Researcher: The target is a phage integrase N-terminal SAM-like domain-containing protein from Haloarculaceae: MDLDDRLSEYEAILKYFDEKESSLSDDVLELNQRVLRFFFIEAFPDLSPKETTTEHVRDFLSQLDERDLKHSSKRRYLEVLSAFFSYSLRDEDIGAISFNPPGIVLKTYPRKPESEQ

The starting binder is a nanobody: QVQLVESGGGLVQAGGTLKLSCAASGSISSFDLLAWYRQAPGKQRELVASILSSGGTTYADSVKGRFTISKDNAENTLYLRMNSLKPEDTAVYYCKASRLRNLILTSYWGQGTQVTVSS

This is the structural model for those sequences.
């Protein structure tokens, strides 16, 4: 793997966490760190943020189902991912991320599970 | 534990220039990101500028073209050159050094230096 490509990937996350540390409560920051670690280290360890697709995000949701996460927790994870991608889209200096796959998936993700509608 | 100490603040007239320094007690080359933040009374602390270990820089829109962040790894010092200062730049300026390991951010903050810009 090209080290320059890996550096750009971590720089996007680094800048996001640096700014969010000043604006988020410790609990919310910890949730952000947990979600991004689970997505980029555990679920897709070789995936860069710029290569993320809606298929990766849907696969991620399926992996969360296998771990019996509640619907609200899965939605919360998706909201965290979407916020990261939205931040990175606006950062012209990084230039690593060009669209927001978690945000696209979130638009059709119901607030209540199907069993409760 | 790393200690960060800011200096170079003070009172300056609008249109003036200041250069802030942030001296680190340890090697700044060990950090992934170095930054300047500022906080005006009654407002949230905001990012002013940051510099990555790779050399990439980021600036808040309100300071682009006027402020320059730089670092000197040999002197373990981070700098902020502030040109064309405005009264709205009045704030306490803070130095921050950060590492990201396994997507966990660890940060160290300085105590701050006051910058006051009079009209």
């Amino acid at each position: 793997m090209d080290l320059d490509d890996r550096l750009s990937e971590y720089e996007a996350i680094l800048k996001y966490f640096d700014e969010k540390e000043s604006s988020l409560s410790d609990d919310v920051l910890e949730l952000n760190q947990r979600v991004l670690r689970f997505f980029f280290i555990e679920a897709f360890p070789d995936l860069s943020p710029k290569e993320t697709t809606t298929e990766h995000v849907r696969d991620f949701l399926s992996q969360l189902d296998e771990r019996d996460l509640k619907h609200s927790s899965k939605r919360r994870y998706l909201e965290v991912l979407s916020a990261f991608f939205s931040y990175s889209l606006r950062d012209e200096d990084i230039g690593a991320i060009s669209f927001n796959p978690p945000g696209i998936v979130l638009k059709t993700y119901p607030r209540k599970p199907e069993s409760e509608q | 534990q790393v200690q960060l100490v800011e200096s170079g603040g003070g009172l300056v007239q609008a249109g003036g220039t200041l250069k802030l320094s942030c001296a680190a007690s340890g090697s700044i080359s060990s950090f992934d990101l170095l930054a300047w933040y500022r906080q005006a009374p009654g407002k949230q602390r905001e990012l002013v500028a940051s510099i990555l270990s790779s050399g990439g820089t980021t600036y808040a829109d309100s300071v682009k073209g006027r402020f320059t962040i730089s670092k000197d790894n040999a002197e373990n010092t981070l700098y902020l050159r502030m040109n064309s200062l405005k009264p709205e730049d009045t704030a306490v300026y803070y130095c921050k050094a950060s590492r990201l390991r396994n997507l966990i951010l660890t940060s160290y903050w300085g105590q701050g230096t006051q910058v006051t810009v009079s009209s």

Where does it sit?

Modeller: Mainly along the target helix carrying Glu11, Leu14, Lys15, Phe17, Asp18 and Glu21. The binder's CDR2 lies near target Glu11 and Asp93, while CDR3 covers a hydrophobic patch around target Phe17. Binder Tyr37, Lys96 and Ser98 all hydrogen-bond to target Asp18. Numbering is sequential, not an antibody scheme. All structures and outcomes here are computed predictions, not measurements.

Researcher: Binder Thr57 grazes target Asp93, Ile104 touches target Arg37, and Ser107 hydrogen-bonds to target Glu21. Would leucine in place of Thr57, proline in place of Ile104 and aspartate in place of Ser107 leave binding unaffected?

Modeller: No, predicted binding drops sharply, with no reliable pose. Aspartate may repel target Glu21, and proline may distort CDR3. The start remains the reference, the best design so far.

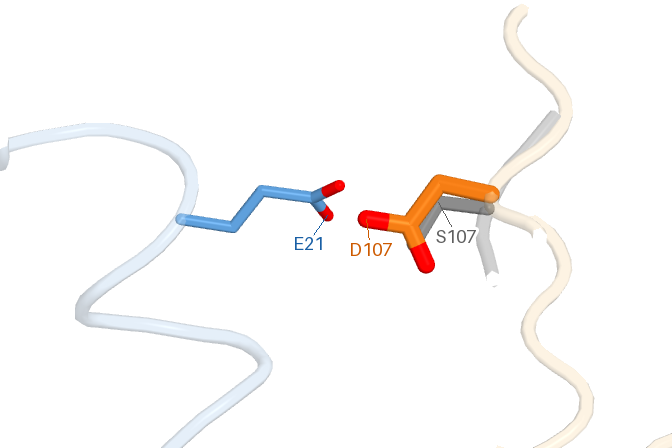
Aspartate in place of Ser107, overlaid on the earlier pose near target Glu21 (old side chain gray, new orange, target blue). Only one of the repeated predictions is pictured each time, with dashes for its possible hydrogen bonds; the discussion ignores those that don't recur across predictions.

Researcher: Binder Phe31 has no steady contact, Leu52 touches target Glu11 and Lys15, and Thr58 hydrogen-bonds to that lysine. What would you expect from isoleucine in place of Phe31, phenylalanine in place of Leu52 and serine in place of Thr58?

Modeller: Much stronger predicted binding, so this becomes the reference. Phe52 additionally reaches target Leu14 and Ile94, and Ser58 adds a hydrogen bond to target Asp93, although binder Asp32 leaves target Leu14. The ring plausibly buries more hydrophobic surface, but no substitution is isolated.

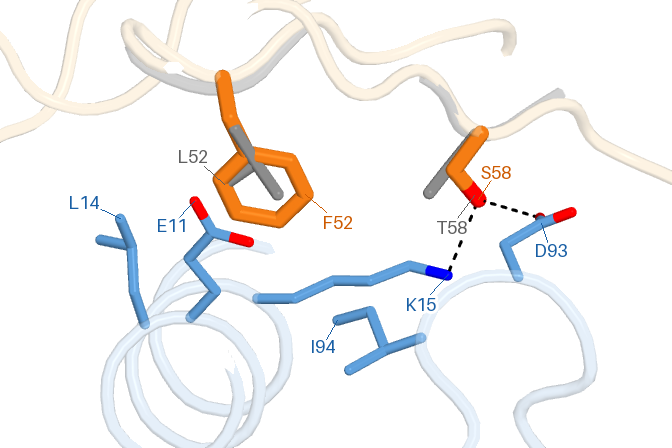
Phenylalanine in place of Leu52 and serine in place of Thr58, with target Glu11, Leu14, Lys15, Asp93 and Ile94.

Researcher: Binder Leu33 rests against target Leu14 and Asp18, and Ser58 bonds to target Lys15 and Asp93. What's the effect of isoleucine in place of Leu33 and alanine in place of Ser58?

Modeller: Strongly negative in the prediction, leaving no dependable pose. Alanine lacks the bonding hydroxyl, and isoleucine's branch beside the backbone may fit poorly.

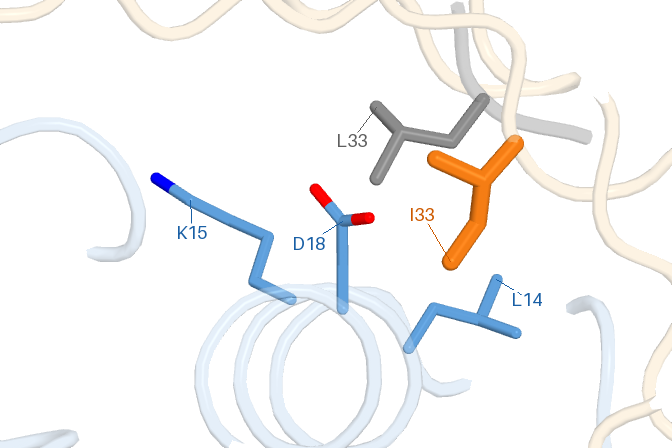
Isoleucine in place of Leu33, with target Leu14, Lys15 and Asp18.

Researcher: Binder Gly56 has no lasting contact, and Thr57 grazes target Asp93. Is binding better with lysine in place of Gly56 and histidine in place of Thr57?

Modeller: Yes, predicted binding is better, making this the reference. Lys56 lies against target Ile94 and forms a salt bridge with target Glu11, which probably outweighs Ser58 losing its bond to target Asp93. His57 only brushes that aspartate.

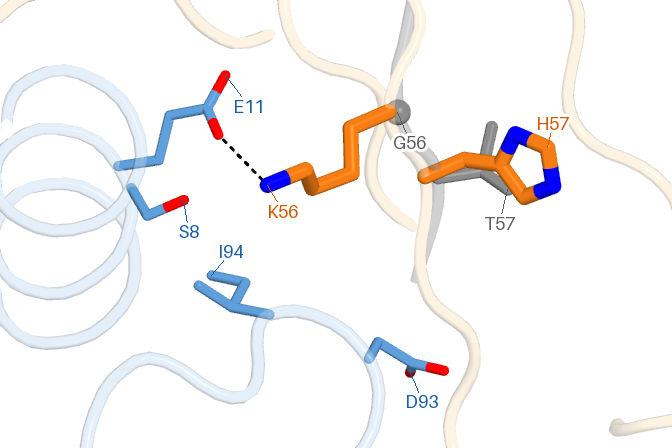
Lysine in place of Gly56 and histidine in place of Thr57, with target Glu11, Asp93 and Ile94.

Researcher: Binder Leu33 meets target Leu14, Lys56 pairs with target Glu11, and Ser58 bonds to target Lys15. Tell me plainly whether valine in place of Leu33, asparagine in place of Lys56 and glycine in place of Ser58 help or harm.

Modeller: They harm predicted binding badly, and no clear pose emerges. The likely cost is losing a charge, a hydroxyl and some hydrophobic reach together.

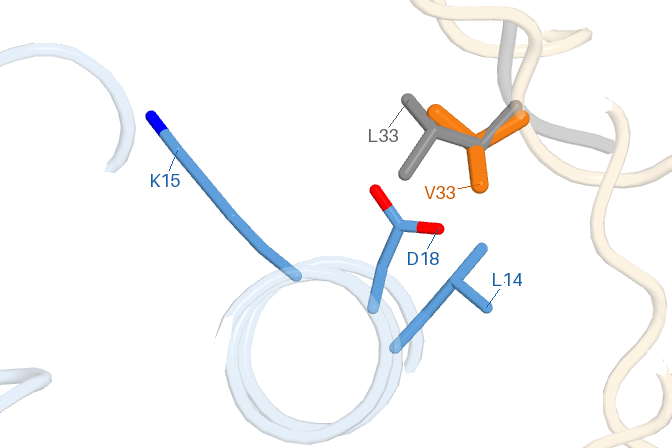
Valine in place of Leu33, with target Leu14, Lys15 and Asp18.

Researcher: Binder Phe52 touches target Glu11, Leu14, Lys15 and Ile94; Ser58 bonds to target Lys15; Ile104 meets target Arg37. Is tyrosine in place of all three tolerated?

Modeller: No, predicted affinity falls. Tyr52 loses target Lys15 and Ile94, Tyr58 touches target Asp93 and Ile94 but loses the hydrogen bond, and Tyr104 keeps target Arg37. Two tyrosines may crowd CDR2.

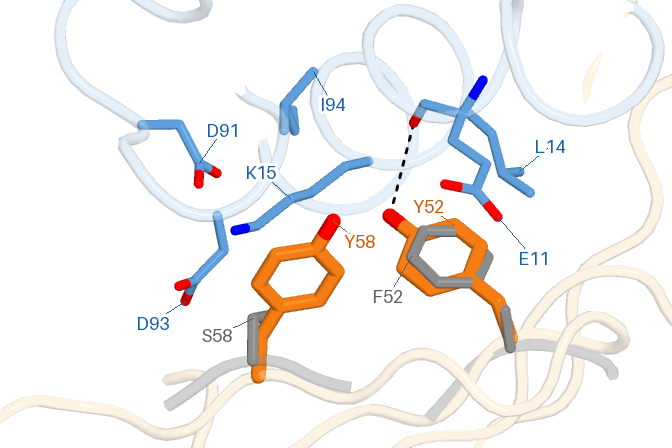
Tyrosine in place of Phe52 and Ser58, with target Glu11, Leu14, Lys15, Asp93 and Ile94.

Researcher: Binder Leu33 touches target Leu14 and Asp18. Leu100 covers target Tyr10, Ile13, Leu14 and Phe17, its backbone bonding to that tyrosine. Would phenylalanine in place of both binder leucines leave binding unaffected?

Modeller: No, modelled binding drops steeply. Phe33 keeps its contacts, but Phe100 loses target Tyr10, and binder Lys96 and Ser98 lose hydrogen bonds to target Asp18. The rings may push neighbouring residues out of position.

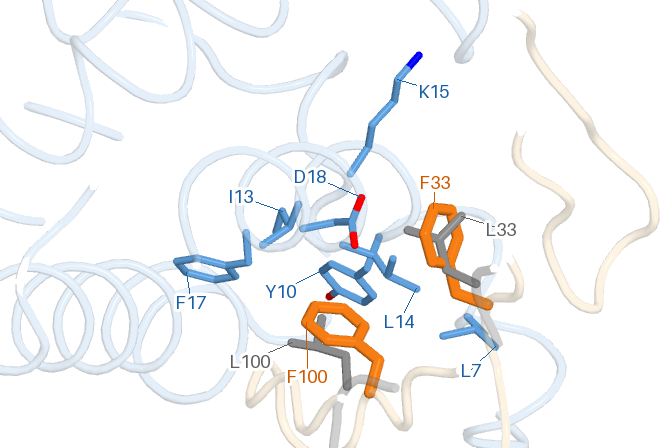
Phenylalanine in place of Leu33 and Leu100, with target Tyr10, Ile13, Leu14, Phe17 and Asp18.

Researcher: Binder Asp32 hydrogen-bonds to target Tyr10, Tyr59 brushes target Asp93, and Ser98 bonds to target Asp18. What would you expect from glutamate in place of Asp32, phenylalanine in place of Tyr59 and proline in place of Ser98?

Modeller: Much weaker predicted binding. Phe59 still grazes its partner, while Glu32 and Pro98 touch theirs without hydrogen bonds. Mere contact seems a poor replacement for those bonds.

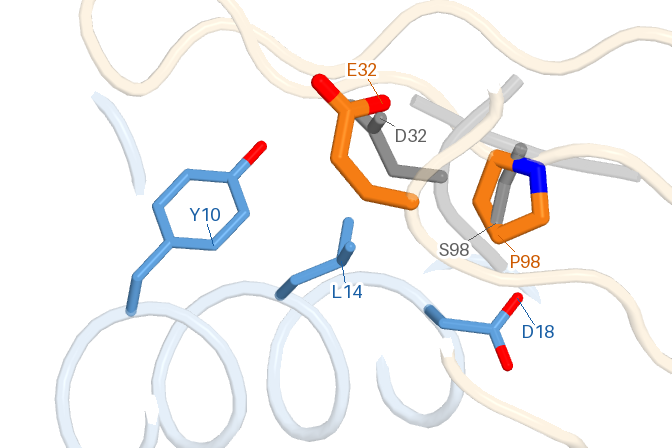
Glutamate in place of Asp32 and proline in place of Ser98, with target Tyr10, Leu14 and Asp18.

Researcher: Binder Leu33 and Phe52 share target Leu14, and Ile104 meets target Arg37. What's the effect of arginine in place of Leu33, leucine in place of Phe52 and threonine in place of Ile104?

Modeller: Very negative, as computed. Arg33 gains salt bridges to target Asp18 and Glu19, and Thr104 bonds to target Arg37. However, Leu52 keeps only target Glu11, and binder Tyr37 loses both bonds to target Asp18. The new pairings apparently cannot offset those losses.

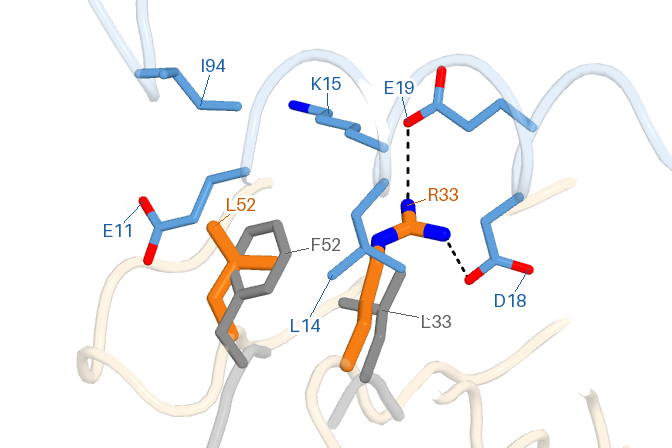
Arginine in place of Leu33 and leucine in place of Phe52, with target Glu11, Leu14, Asp18 and Glu19.

Researcher: Binder Asp32 bonds to target Tyr10, and Leu100 covers the hydrophobic patch. Is binding better with glycine in place of Asp32 and methionine in place of Leu100?

Modeller: No, it is predicted to be worse. Met100 preserves leucine's contacts, whereas Gly32 only skims target Leu14. Losing aspartate's hold on target Tyr10 is a plausible cause, though methionine's flexibility could contribute.

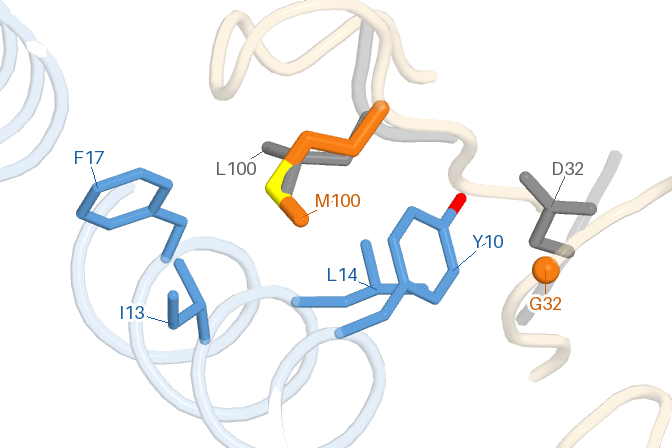
Glycine in place of Asp32 and methionine in place of Leu100, with target Tyr10, Ile13, Leu14 and Phe17.

Researcher: Binder Ser50 grazes target Lys15, Lys56 pairs with target Glu11, and Ser98 bonds to target Asp18. Do phenylalanine in place of Ser50, arginine in place of Lys56 and aspartate in place of Ser98 help or harm?

Modeller: They harm expected binding severely, leaving the pose unresolved. Asp98 would probably repel target Asp18, and Phe50 may lack room.

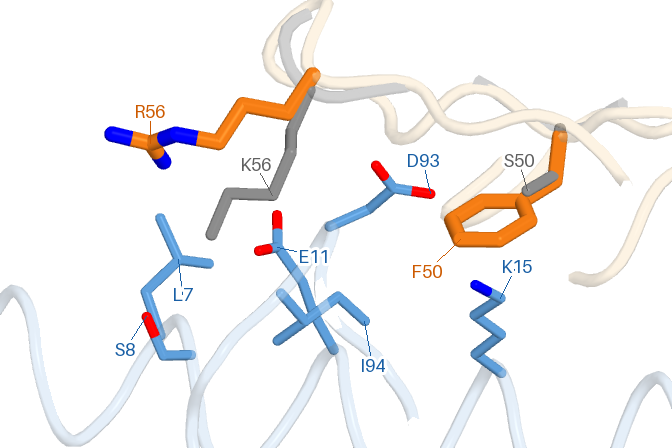
Phenylalanine in place of Ser50 and arginine in place of Lys56, overlaid on the earlier pose with target Glu11, Lys15 and Ile94.

Researcher: Binder Ser50 brushes target Lys15, Ser54 bonds to target Glu11, and Lys96 forms salt bridges with target Asp18 and Glu21. Are arginine in place of Ser50, threonine in place of Ser54 and serine in place of Lys96 tolerated?

Modeller: No, much of the predicted affinity is lost, with no trustworthy pose. Serine cannot replace the two salt bridges, and Arg50 may repel target Lys15.

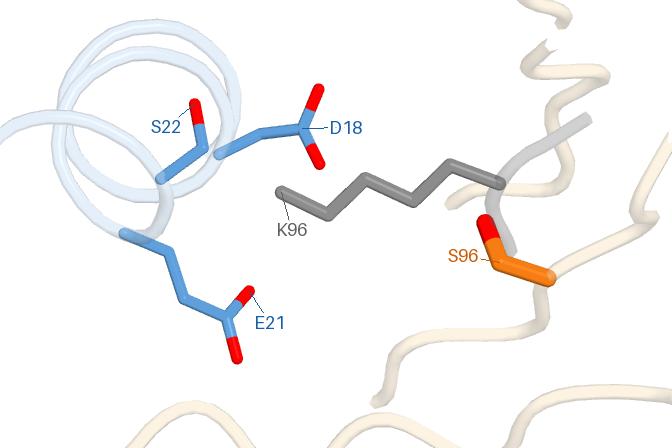
Serine in place of Lys96, with target Asp18, Glu21 and Ser22.

Researcher: Binder Ser50 skims target Lys15, Ser98 bonds to target Asp18, and Leu100 spans the hydrophobic patch. Would valine in place of Ser50, glycine in place of Ser98 and isoleucine in place of Leu100 leave binding unaffected?

Modeller: No, computed binding falls greatly. Val50 settles against target Lys15, but Gly98 has no steady contact and Ile100 retains only target Leu14. The missing hydroxyl and altered branching may both matter.

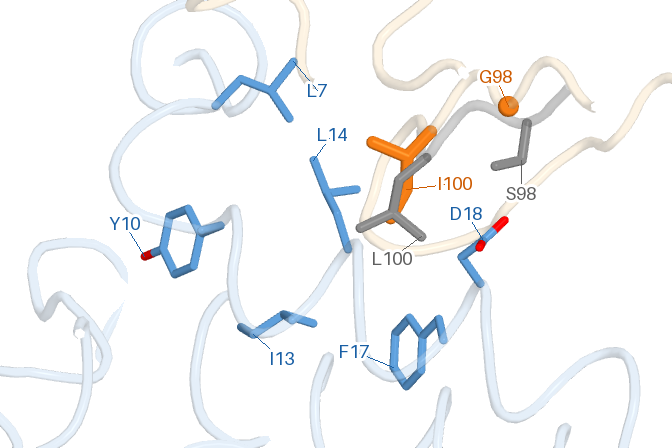
Glycine in place of Ser98 and isoleucine in place of Leu100, with target Tyr10, Leu14, Phe17 and Asp18.

Researcher: Binder Ala35 just reaches target Asp18, and Ile104 lies against target Arg37. What would you expect from isoleucine in place of Ala35 and threonine in place of Ile104?

Modeller: Far weaker modelled binding. Ile35 presses on target Asp18 and Thr104 bonds to target Arg37. However, binder Tyr37 loses its bond to the target Asp18 backbone, binder Leu47 leaves target Glu19, and binder Phe52 leaves target Ile94. Extra bulk at position 35 may shift the binder.

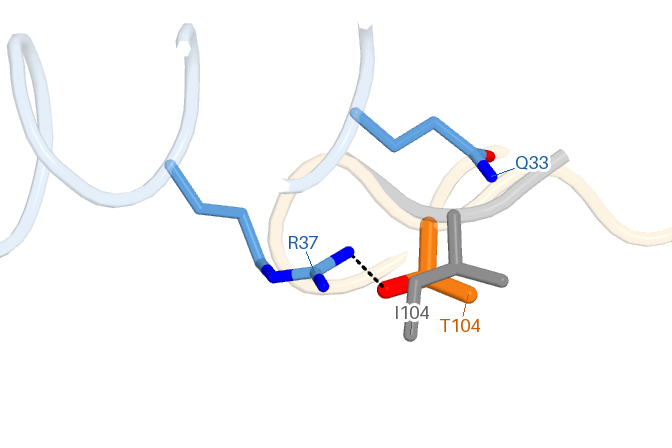
Threonine in place of Ile104, with target Gln33 and Arg37.

Researcher: Binder Ser58 bonds to target Lys15, and Ser98 to target Asp18. What's the effect of threonine in place of Ser58 and lysine in place of Ser98?

Modeller: The prediction is strongly negative, without a settled pose. The starting design docks with Thr58, so suspicion falls more on Lys98, perhaps too long despite its complementary charge.

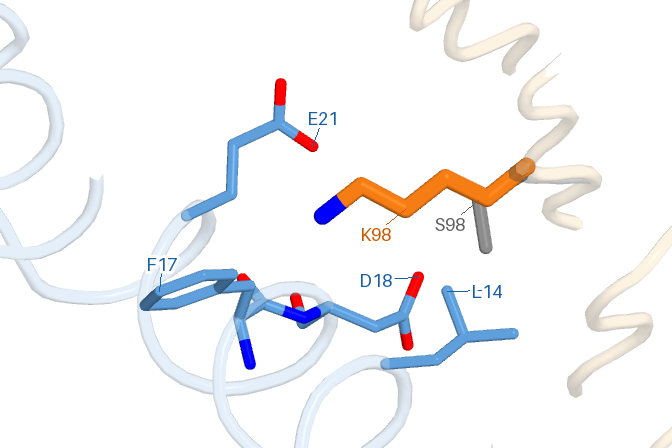
Lysine in place of Ser98, overlaid on the earlier pose with target Phe17, Asp18 and Glu21.

Researcher: Binder Asp32 bonds to target Tyr10, Ser58 bonds to target Lys15, and Ile104 touches target Arg37. Is binding better with leucine in place of Asp32, glycine in place of Ser58 and valine in place of Ile104?

Modeller: No, predicted binding is far worse. Leu32 moves to target Leu14, Gly58 loses steady contact, and Val104 only grazes target Gln33 and Arg37. Lost hydrogen bonds and looser packing probably add up.

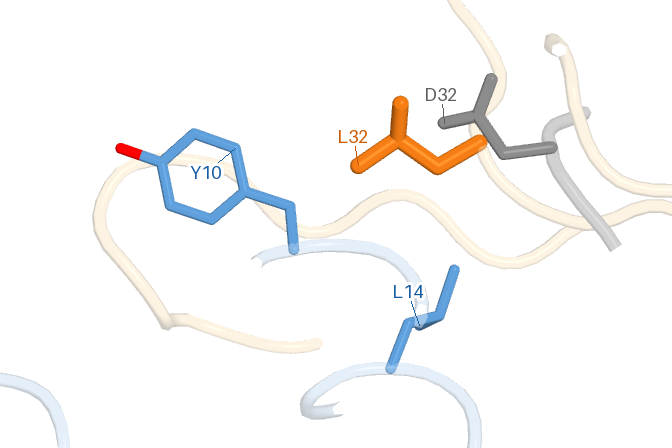
Leucine in place of Asp32, with target Tyr10 and Leu14.

Researcher: Binder Leu33 meets target Leu14, Lys56 pairs with target Glu11, and Ser107 bonds to target Glu21. Do valine in place of Leu33, methionine in place of Lys56 and histidine in place of Ser107 help or harm?

Modeller: They harm computed binding greatly, and the binder's placement is uncertain. Methionine cannot form the salt bridge, and valine may be too short.

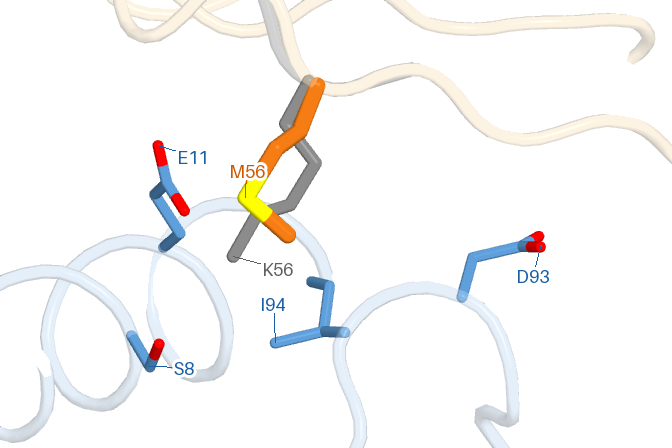
Methionine in place of Lys56, overlaid on the earlier pose with target Glu11, Asp93 and Ile94.

Researcher: Binder Leu33 touches target Leu14 and Asp18, and Leu100 covers the hydrophobic patch. Are phenylalanine in place of Leu33 and threonine in place of Leu100 tolerated?

Modeller: No, expected affinity drops heavily, with no convincing pose. Small, polar threonine probably covers the patch poorly, and Phe33 may add crowding.

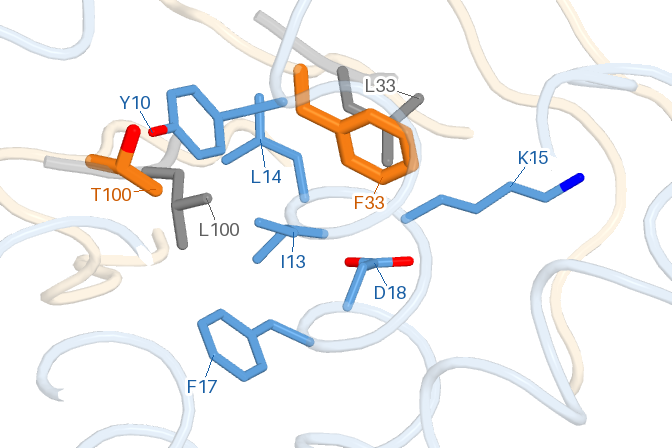
Phenylalanine in place of Leu33 and threonine in place of Leu100, with target Tyr10, Leu14, Phe17 and Asp18.

Researcher: Which design is best overall?

Modeller: The one carrying Ile31, Phe52, Lys56, His57 and Ser58. Its predicted binding is far better than the start's, with moderate confidence in the interface. Its sequence is: QVQLVESGGGLVQAGGTLKLSCAASGSISSIDLLAWYRQAPGKQRELVASIFSSGKHSYADSVKGRFTISKDNAENTLYLRMNSLKPEDTAVYYCKASRLRNLILTSYWGQGTQVTVSS

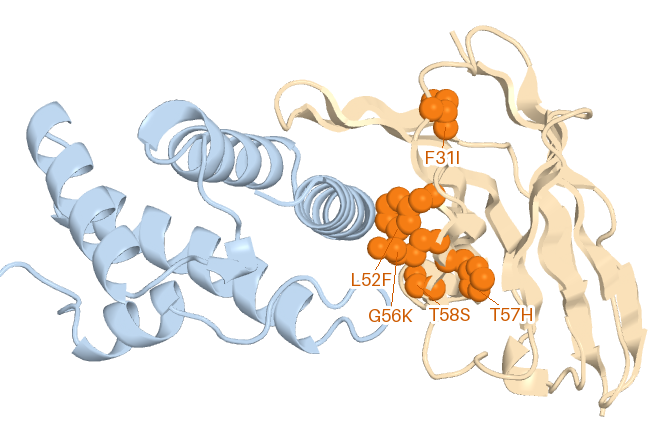
The final complex, with the target pale blue, the binder pale orange and the substituted side chains as orange spheres.

Researcher: What does this target want from a binder?

Modeller: The predictions favor hydrophobic side chains of the appropriate shape around target Leu14: binder Leu33, Phe52 and Leu100, with Leu103, Ile104 and Leu105 extending the CDR3 contact. They favor positive charges facing the target's acids, with binder Lys56 at target Glu11 and binder Lys96 at target Asp18 and Glu21. Hydrogen bonds from binder Asp32, Tyr37, Ser54, Ser58, Ser98 and Ser107 complete the interface.

They disfavor reshaping binder Leu33 or Leu100, removing those lysines' charges, replacing Ser58 or Ser98, adding bulk at binder positions 35 and 50, and placing acids opposite target Asp18 or Glu21. Because the substitutions come in groups, each single-position preference remains an inference.